Interviewer: The target is thermostable hemolysin from an unclassified Rhizobium, possibly just one domain of it.

Target sequence: MFGTSILTRQDERRPSAEALITDMFKMRYSAQVSVFPETLIATFNDDKQAICAAGLRFSRDGFFSEQYLNDPIELVLSSAFGLQVKRDELLEVTSLASRDVRQTIKFVRAIISYGQRSGYGWAFFTLTTRVARMLAPLGIDLVPLARAEPHRVARSADWGSYYSCAPYVFAFRNPAHSAISFPSKESIHALPL

Starting minibinder sequence: MVRRRLRRLRRRIRSPRHRRQFDYEVRRFERARRSGSRRSYSILERLYAFAWRAILAEEDRRR

Co-folded model of the target and the binder:
């Protein structure tokens, strides 16, 4: 999507994206977010201020939300779907922050598109219940994996009231280059209960 | 493995109406899977999302 940028630690715009995440989590949760992944994704206004930002983690980076799970994420998903999910096809999205709710939905669509183009057939992330409901208009079926319990992470107090907002680890299946279609019309005899 | 997980989720859904809807979608999933339809995974995603909404709302009332 135009206007969306992938940021390394050396990108001149990165401090603006980090500040957006820090400010939004502080404002909403009284949280102290100070550690960021190597890769950020963000959108900017004409004044070069970040308006949406998130962290991206890949297999080589380790996955933050995996701390909330009892098994590696690829095994959790493989079991849930009866598939062989490969760790290298997973993308984690962390610390999603936005100044504008209308831009949040557009930004999440851009992240989904990035994952499809880049060959990541699954995305996962930890969302509060409020944010998960905000994304409902996208028509995305979020697959719940585990409640995000504070005892699973070090320094959980740094997250302020975040864990009081009922955060959950979700996954989204994101097949690259696949046309979405309904099943064939074999359901003409479906019986309501 | 998937069937076993679906049975466990069904037990956690208390509403008879939500259970009937879940069972209907399980039958759709099984038909799509048997026919080799690529949409069986999309139906399964929807089932997991539906179960979460039903179960989590009940758990939140209890907390």
């Amino acid at each position: 999507m135009f206007g969306t940028s992938i940021l390394t630690r050396q990108d001149e715009r990165r401090p603006s994206a980090e500040a957006l995440i820090t400010d939004m989590f502080k404002m909403r949760y009284s949280a102290q977010v100070s550690v960021f992944p190597e890769t950020l994704i963000a959108t900017f206004n004409d004044d070069k201020q970040a308006i949406c930002a998130a962290g991206l983690r890949f297999s080589r980076d380790g996955f933050f939300s995996e701390q909330y799970l009892n098994d590696p994420i690829e095994l959790v998903l493989s079991s849930a779907f009866g598939l062989q999910v490969k760790r290298d096809e997973l993308l984690e999205v962390t610390s999603l922050a936005s100044r504008d709710v209308r831009q949040t939905i557009k930004f999440v669509r851009a992240i989904i598109s990035y994952g499809q183009r880049s060959g990541y057939g699954w995305a996962f992330f930890t969302l509060t219940t409020r944010v998960a409901r905000m994304l409902a208009p996208l028509g995305i079926d979020l697959v719940p994996l585990a409640r995000a319990e504070p005892h699973r992470v070090a320094r959980s107090a740094d997250w302020g009231s975040y864990y009081s907002c009922a955060p959950y680890v979700f996954a989204f299946r994101n097949p690259a280059h696949s046309a979405i279609s309904f099943p064939s019309k074999e359901s003409i005899h479906a019986l309501p209960l | 493995m998937v069937r076993r997980r679906l049975r466990r989720l069904r037990r956690r859904i208390r509403s008879p109406r939500h259970r009937r809807q879940f069972d209907y979608e399980v039958r759709r999933f099984e038909r799509a899977r048997r026919s080799g339809s690529r949409r069986s995974y999309s139906i399964l995603e929807r089932l997991y999302a539906f179960a979460w909404r039903a179960i989590l709302a009940e758990e939140d009332r209890r907390r």

Designer: All structures here are computed, and every verdict on binding comes from those models rather than from measurement.

Interviewer: What does p.Arg5Glu + p.Tyr24Arg + p.Tyr41Glu do to the starting binder, our template?

Designer: It is predicted to leave binding about the same. The mutations alter the charge on each of the three helices, but neither sequence docks convincingly, so there are no reliable contacts to compare. The template stays.

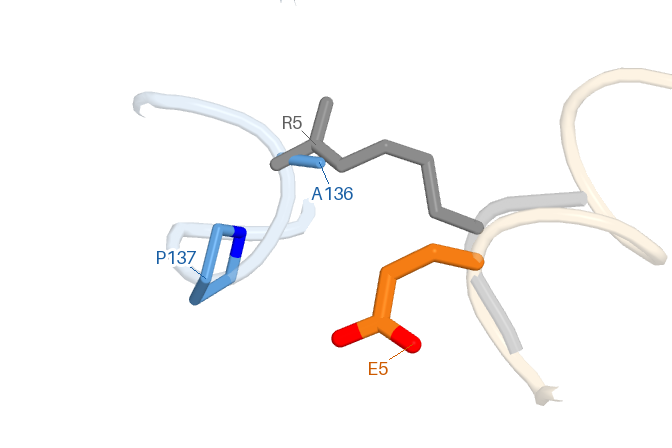
The binder's p.Arg5Glu near target Ala136 and Pro137, with the old binder laid onto the new pose; old side chains are gray, new ones orange and target residues blue. The close-ups each come from a single predicted structure, whose polar contacts are dashed; the text follows the consensus of the predictions, so the two can differ.

Interviewer: How about p.Val2His + p.Arg20Val + p.Arg46Asn?

Designer: That variant is expected to be a weaker binder. It removes positive charges from the second and third helices and makes the start of the first more polar. With its placement still uncertain, contacts cannot explain the decline.

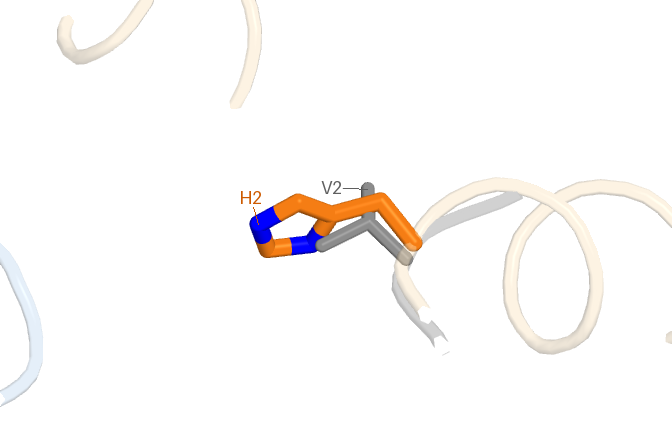
Overlay of p.Val2His, with no target residue close enough to draw.

Interviewer: And p.Tyr48Val + p.Arg63Asp?

Designer: This pair is predicted to weaken binding. The third helix trades an aromatic ring for a small branched side chain, and the tail residue reverses its charge. Neither can be blamed individually, and the docking remains unsettled.

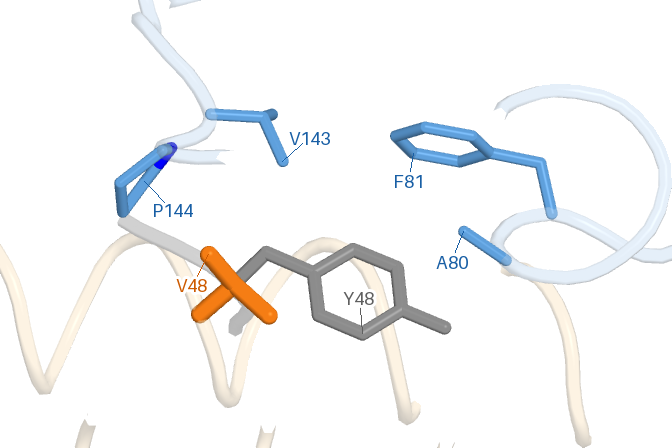
Close-up of p.Tyr48Val with target Ala80, Phe81, Val143 and Pro144.

Interviewer: What happens with p.Arg39Lys alone?

Designer: Predicted binding is essentially unchanged. Lysine preserves a long, positive side chain in the third helix, and the binder still lacks a well-defined position on the target.

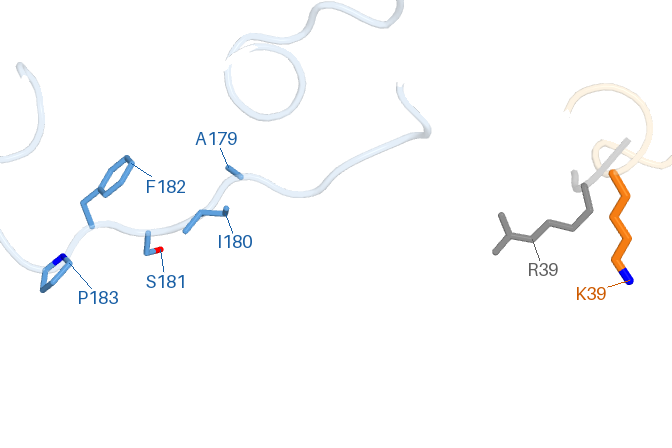
Close-up of p.Arg39Lys beside target Ala179 through Pro183.

Interviewer: What about p.Glu45Ile + p.Trp52Glu?

Designer: We expect a weaker binder. In the third helix, an acid becomes hydrophobic and a large aromatic becomes an acid. The models are too uncertain to show which matters, and we keep the starting sequence.

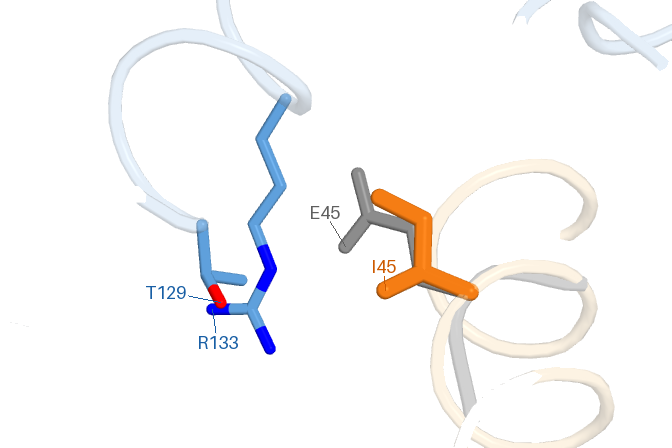
Overlay of p.Glu45Ile near target Thr129 and Arg133.

Interviewer: How does p.Arg5Lys + p.Tyr24His fare?

Designer: It is predicted to weaken binding. Both swaps are fairly conservative, keeping a positive charge in the first helix and a ring in the second. No dependable interface exists before or after to supply a reason.

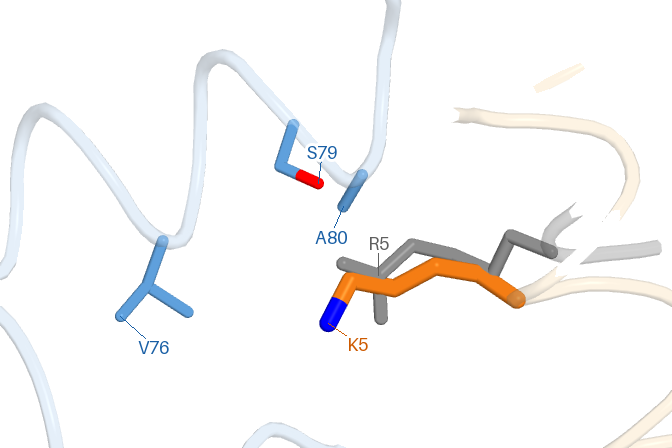
Close-up of p.Arg5Lys with target Val76, Ser79 and Ala80.

Interviewer: Suppose we take p.Tyr41Pro + p.Tyr48Leu.

Designer: That is expected to be a weaker binder too. The third helix gives up both tyrosines for nonaromatic side chains, and again no trustworthy arrangement emerges. This variant cannot separate their effects.

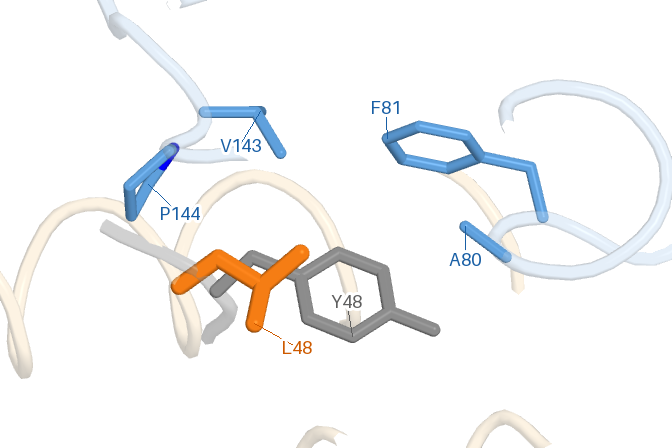
Close-up of p.Tyr48Leu with target Ala80, Phe81, Val143 and Pro144.

Interviewer: And p.Leu9Glu + p.Tyr41Pro?

Designer: This is predicted to strengthen binding greatly, and it becomes the template. The binder now settles into a defined position. Pro41, early in the third helix, rests against target Leu83 and Arg173, while Glu9 in the first helix has no consistent partner on the target.

Proline is often tolerated in a helix's first turn, and its compact ring may help seat this end. Glu9 could act indirectly, perhaps by offsetting nearby binder arginines. The credit belongs to the pair, especially since the previous variant also carries Pro41.

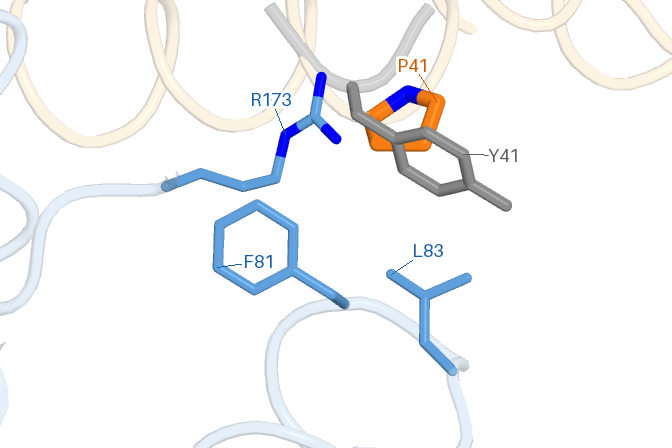
Close-up of p.Tyr41Pro with target Phe81, Leu83 and Arg173.

Interviewer: On that template, what does p.Ala57Arg do?

Designer: It is predicted to weaken binding, so alanine stays. Either side chain, late in the third helix, lies against target Leu193, and the variant even brings binder Phe50 and Arg53 onto that leucine. The contacts do not account for the loss; touching more of the target need not improve the prediction.

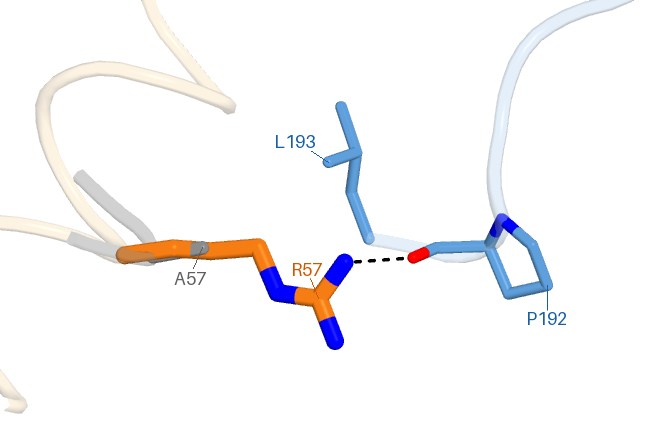
Close-up of p.Ala57Arg with target Pro192 and Leu193.

Interviewer: What about p.Tyr48Leu by itself?

Designer: We expect a much weaker binder. In the template, Tyr48 nestles against target Ala80, Phe81 and Val143 and hydrogen-bonds to the Ala80 backbone. With leucine, the whole docking becomes uncertain.

Leucine is hydrophobic but has neither the flat ring nor the hydroxyl, so the site probably needs one or both. That would fit the earlier declines with valine or leucine here, and may explain why Pro41 brings no benefit when paired with Leu48.

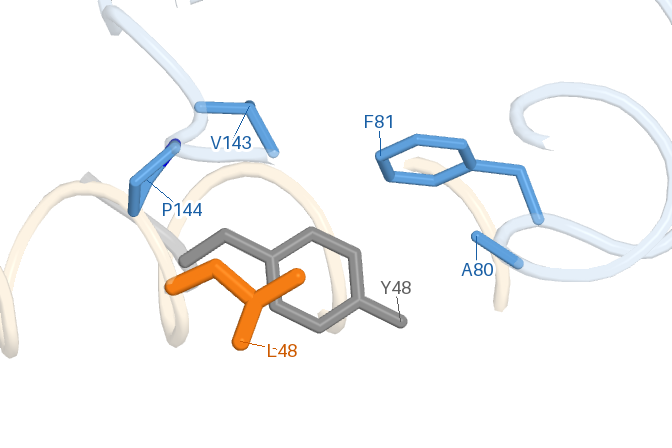
Close-up of p.Tyr48Leu with target Ala80, Phe81, Val143 and Pro144.

Interviewer: How does p.Glu45Asn come out?

Designer: It is predicted to strengthen binding and is carried forward. Glu45, in the third helix, contacts target Phe81, Asp141, Val143 and Arg173, forming both a salt bridge and a backbone hydrogen bond with Arg173. Asparagine gives up the salt bridge and the Val143 contact, but stays against Phe81 and Arg173 and hydrogen-bonds to the backbones of both Asp141 and Arg173.

A neutral amide can donate as well as accept hydrogen bonds, and it avoids placing a negative charge beside target Asp141. That plausibly outweighs the lost ion pair, even though binder Arg63 now approaches the similarly charged target Arg133.

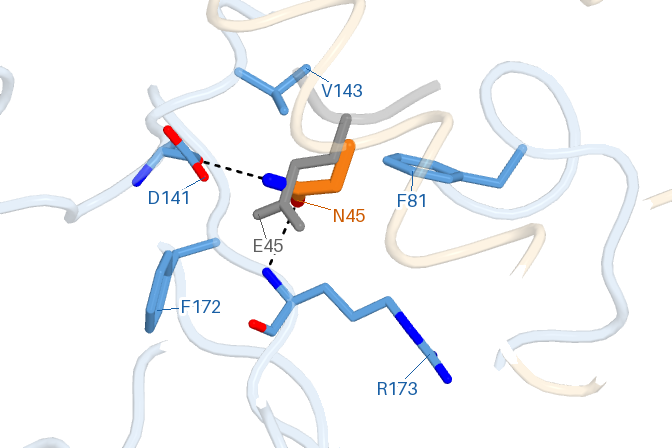
Close-up of p.Glu45Asn with target Phe81, Asp141, Val143 and Arg173.

Interviewer: What do you make of p.Met1Ser + p.Ala49Ser?

Designer: This variant is expected to be a stronger binder, and it becomes the template. At the amino terminus, Met1 only grazes target Ser79, whereas Ser1 hydrogen-bonds to it through its own backbone. In the third helix, Ser49 keeps alanine's contact with target Asp141 and adds a hydrogen bond to the target's Leu142 backbone.

Serine offers a hydroxyl with little extra bulk, which seems suited to that loop. Binder Arg63 also no longer sits close to target Arg133. Any of these changes could contribute.

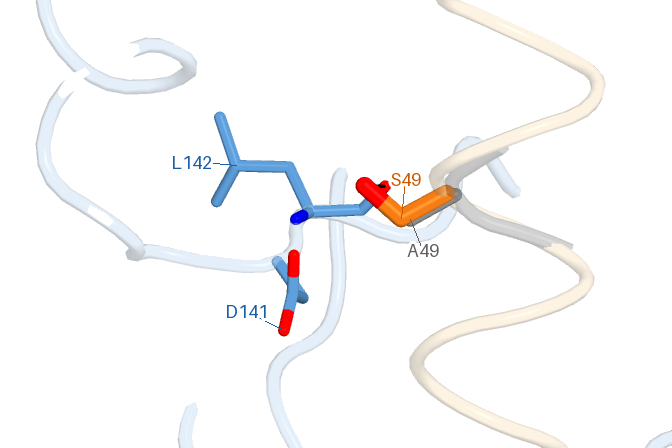
Close-up of p.Ala49Ser with target Asp141 and Leu142.

Interviewer: Where does p.Pro41Val + p.Trp52Asp lead?

Designer: It is predicted to weaken binding sharply and is not kept. The template has Pro41 against target Leu83 and Arg173, and Trp52 spread across target Ala132, Pro144 and Phe170. The variant has no reliable docking at all.

A short, charged aspartate is a poor substitute for an indole on that nonpolar patch, consistent with the earlier decline involving Glu52. But valine also removes proline's backbone constraint, so either mutation could be responsible.

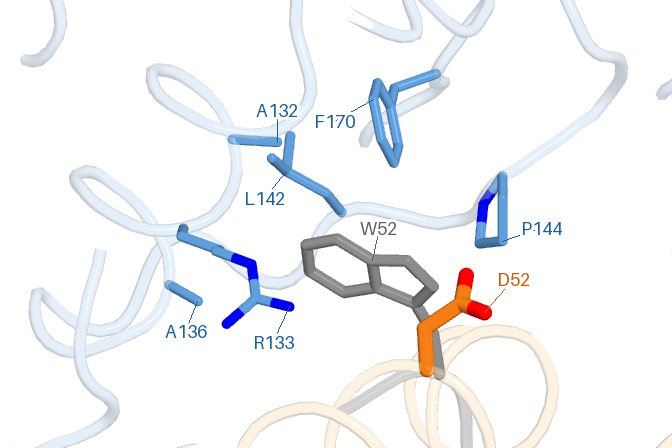
The p.Trp52Asp variant laid onto the template's pose, with target Ala132, Arg133, Pro144 and Phe170.

Interviewer: And p.Pro41Glu alone?

Designer: That is expected to be a far weaker binder. Glutamate still touches target Leu83 and gains a salt bridge with target Arg173. However, binder Asn45 loses its packing and backbone hydrogen bond with that arginine, and binder Ser49 loses its bond to target Leu142.

My inference is that proline positions the helix so that these later residues meet their partners, and a new ion pair cannot compensate. Proline stays.

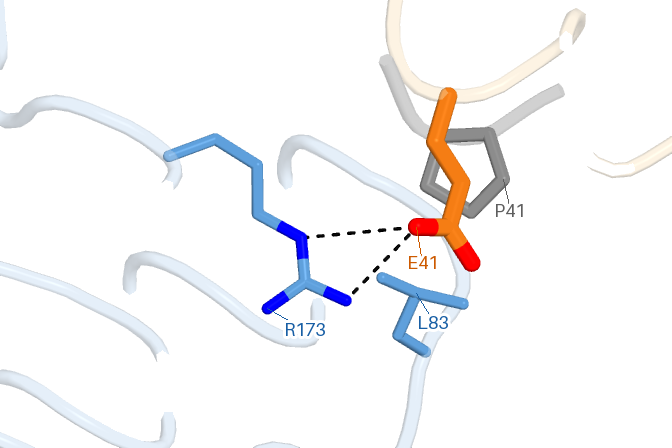
Close-up of p.Pro41Glu with target Leu83 and Arg173.

Interviewer: What is the effect of p.Arg5Phe?

Designer: It is predicted to weaken binding substantially, so we retain arginine. Arg5 reaches from the first helix to hydrogen-bond with the backbone of target Pro144. Phenylalanine's side chain cannot donate such a bond, and the binder's placement becomes doubtful. This suggests that a long donor helps hold this arrangement. The earlier glutamate and lysine variants say little about it, since their template has no settled interface.

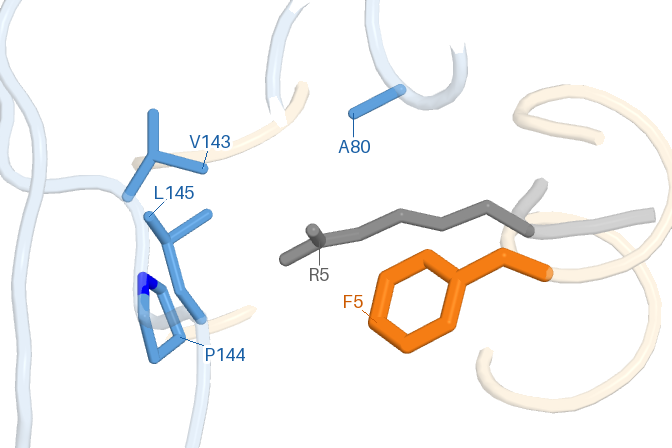
The p.Arg5Phe variant laid onto the template's pose, with target Ala80, Val143, Pro144 and Leu145.

Interviewer: How about p.Arg5Leu + p.Leu56Asp + p.Ala57Trp?

Designer: We expect a much weaker binder, and the template stands. Before the mutations, Arg5 bonds to target Pro144, Leu56 leans on target Arg133, and Ala57 just brushes target Leu191. Afterward, no convincing complex forms in the model.

Leucine, like phenylalanine, lacks the donor at position 5. Aspartate removes a nonpolar contact and is a poor helix former, while tryptophan adds considerable bulk. All are plausible costs that this variant cannot disentangle.

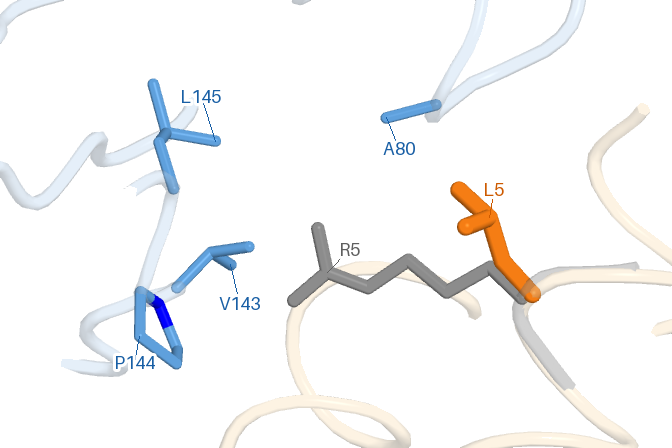
The p.Arg5Leu variant laid onto the template's pose, with target Ala80, Val143, Pro144 and Leu145.

Interviewer: And p.Leu44Ile + p.Arg46Asn + p.Leu56Glu?

Designer: This combination is predicted to weaken binding severely, and we leave it behind. In the template, Leu44 sits against target Phe81, Arg46 against target Asp141, and Leu56 against target Arg133. The variant loses that defined docking.

Isoleucine branches closer to the backbone, and asparagine removes a positive charge beside an acid. Glu56 might seem a natural partner for arginine, but leucine may fit better along its hydrocarbon stem. Both acids at position 56 come with other mutations, so that remains tentative.

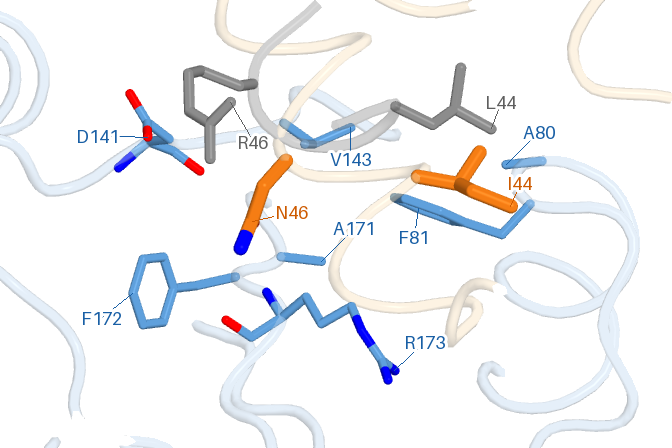
Close-up of p.Leu44Ile + p.Arg46Asn laid onto the template's pose, with target Phe81, Asp141, Val143 and Arg173.

Interviewer: What about p.Gln21Arg + p.Ser42Leu + p.Asn45Gln?

Designer: It is predicted to strengthen binding and becomes the template. In the second helix, Gln21 has no stable target contact, whereas Arg21 reaches target Leu191. Ser42 skims target Arg173 and Pro175, but Leu42 has no lasting partner. Gln45 preserves asparagine's contacts, including the backbone hydrogen bonds to target Asp141 and Arg173, and adds packing against target Asp141 and Val143.

Glutamine may combine glutamate's reach with asparagine's neutral amide. The binder also shifts, and Ser49 now hydrogen-bonds to target Asp141 instead of the Leu142 backbone, so no single mutation can claim the gain.

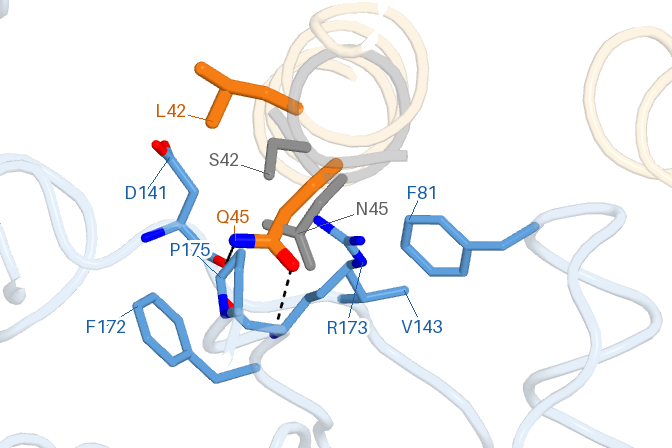
Close-up of p.Ser42Leu + p.Asn45Gln with target Phe81, Asp141, Val143, Arg173 and Pro175.

Interviewer: Which design is best overall?

Designer: That last variant, which carries p.Met1Ser + p.Leu9Glu + p.Gln21Arg + p.Tyr41Pro + p.Ser42Leu + p.Glu45Gln + p.Ala49Ser relative to the start. It is expected to be a far stronger binder than the starting sequence, with a confidently modelled interface.

Its sequence: SVRRRLRRERRRIRSPRHRRRFDYEVRRFERARRSGSRRSPLILQRLYSFAWRAILAEEDRRR

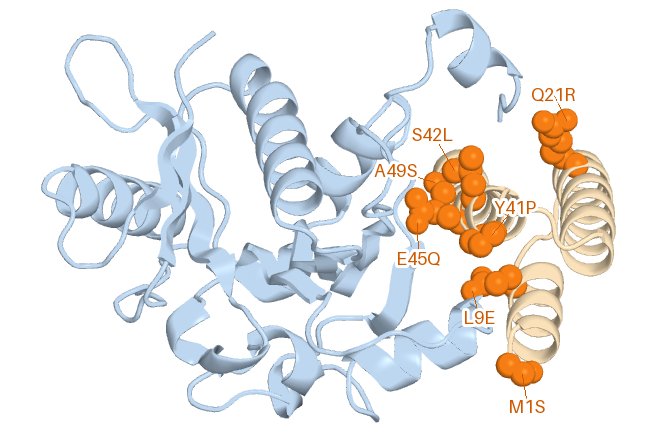
The final complex, with the target pale blue, the binder pale orange and side chains that differ from the start as orange spheres.

Interviewer: So what does this target want from a binder?

Designer: The predictions favor an interface carried mainly by the third helix. They favor proline at binder position 41 against target Leu83 and Arg173, a neutral amide at 45 bridging the target's Asp141 and Arg173 backbones, and tyrosine at 48 for packing and hydrogen bonding around target Ala80 and Phe81. From the first helix, Arg5 supplies a donor to the target's Pro144 backbone.

With less direct evidence, they favor tryptophan at 52 over target Ala132, Pro144 and Phe170, and leucines at 44 and 56 against target Phe81 and Arg133, respectively. Polar partners complete the modelled interface: binder Arg46 and Ser49 meet target Asp141, and binder Asp60 pairs with target Arg133. At the edge, binder Arg21, Phe50 and Arg53 contact target Leu191 or Leu193.

The models disfavor hydrophobic replacements for Arg5, leucine at 48, arginine at 57 and probably acids at 52 and 56. They also caution against choosing a residue just for a salt bridge: glutamate pairs with target Arg173 from either position 41 or 45, yet in both places a neutral residue gives stronger predicted binding.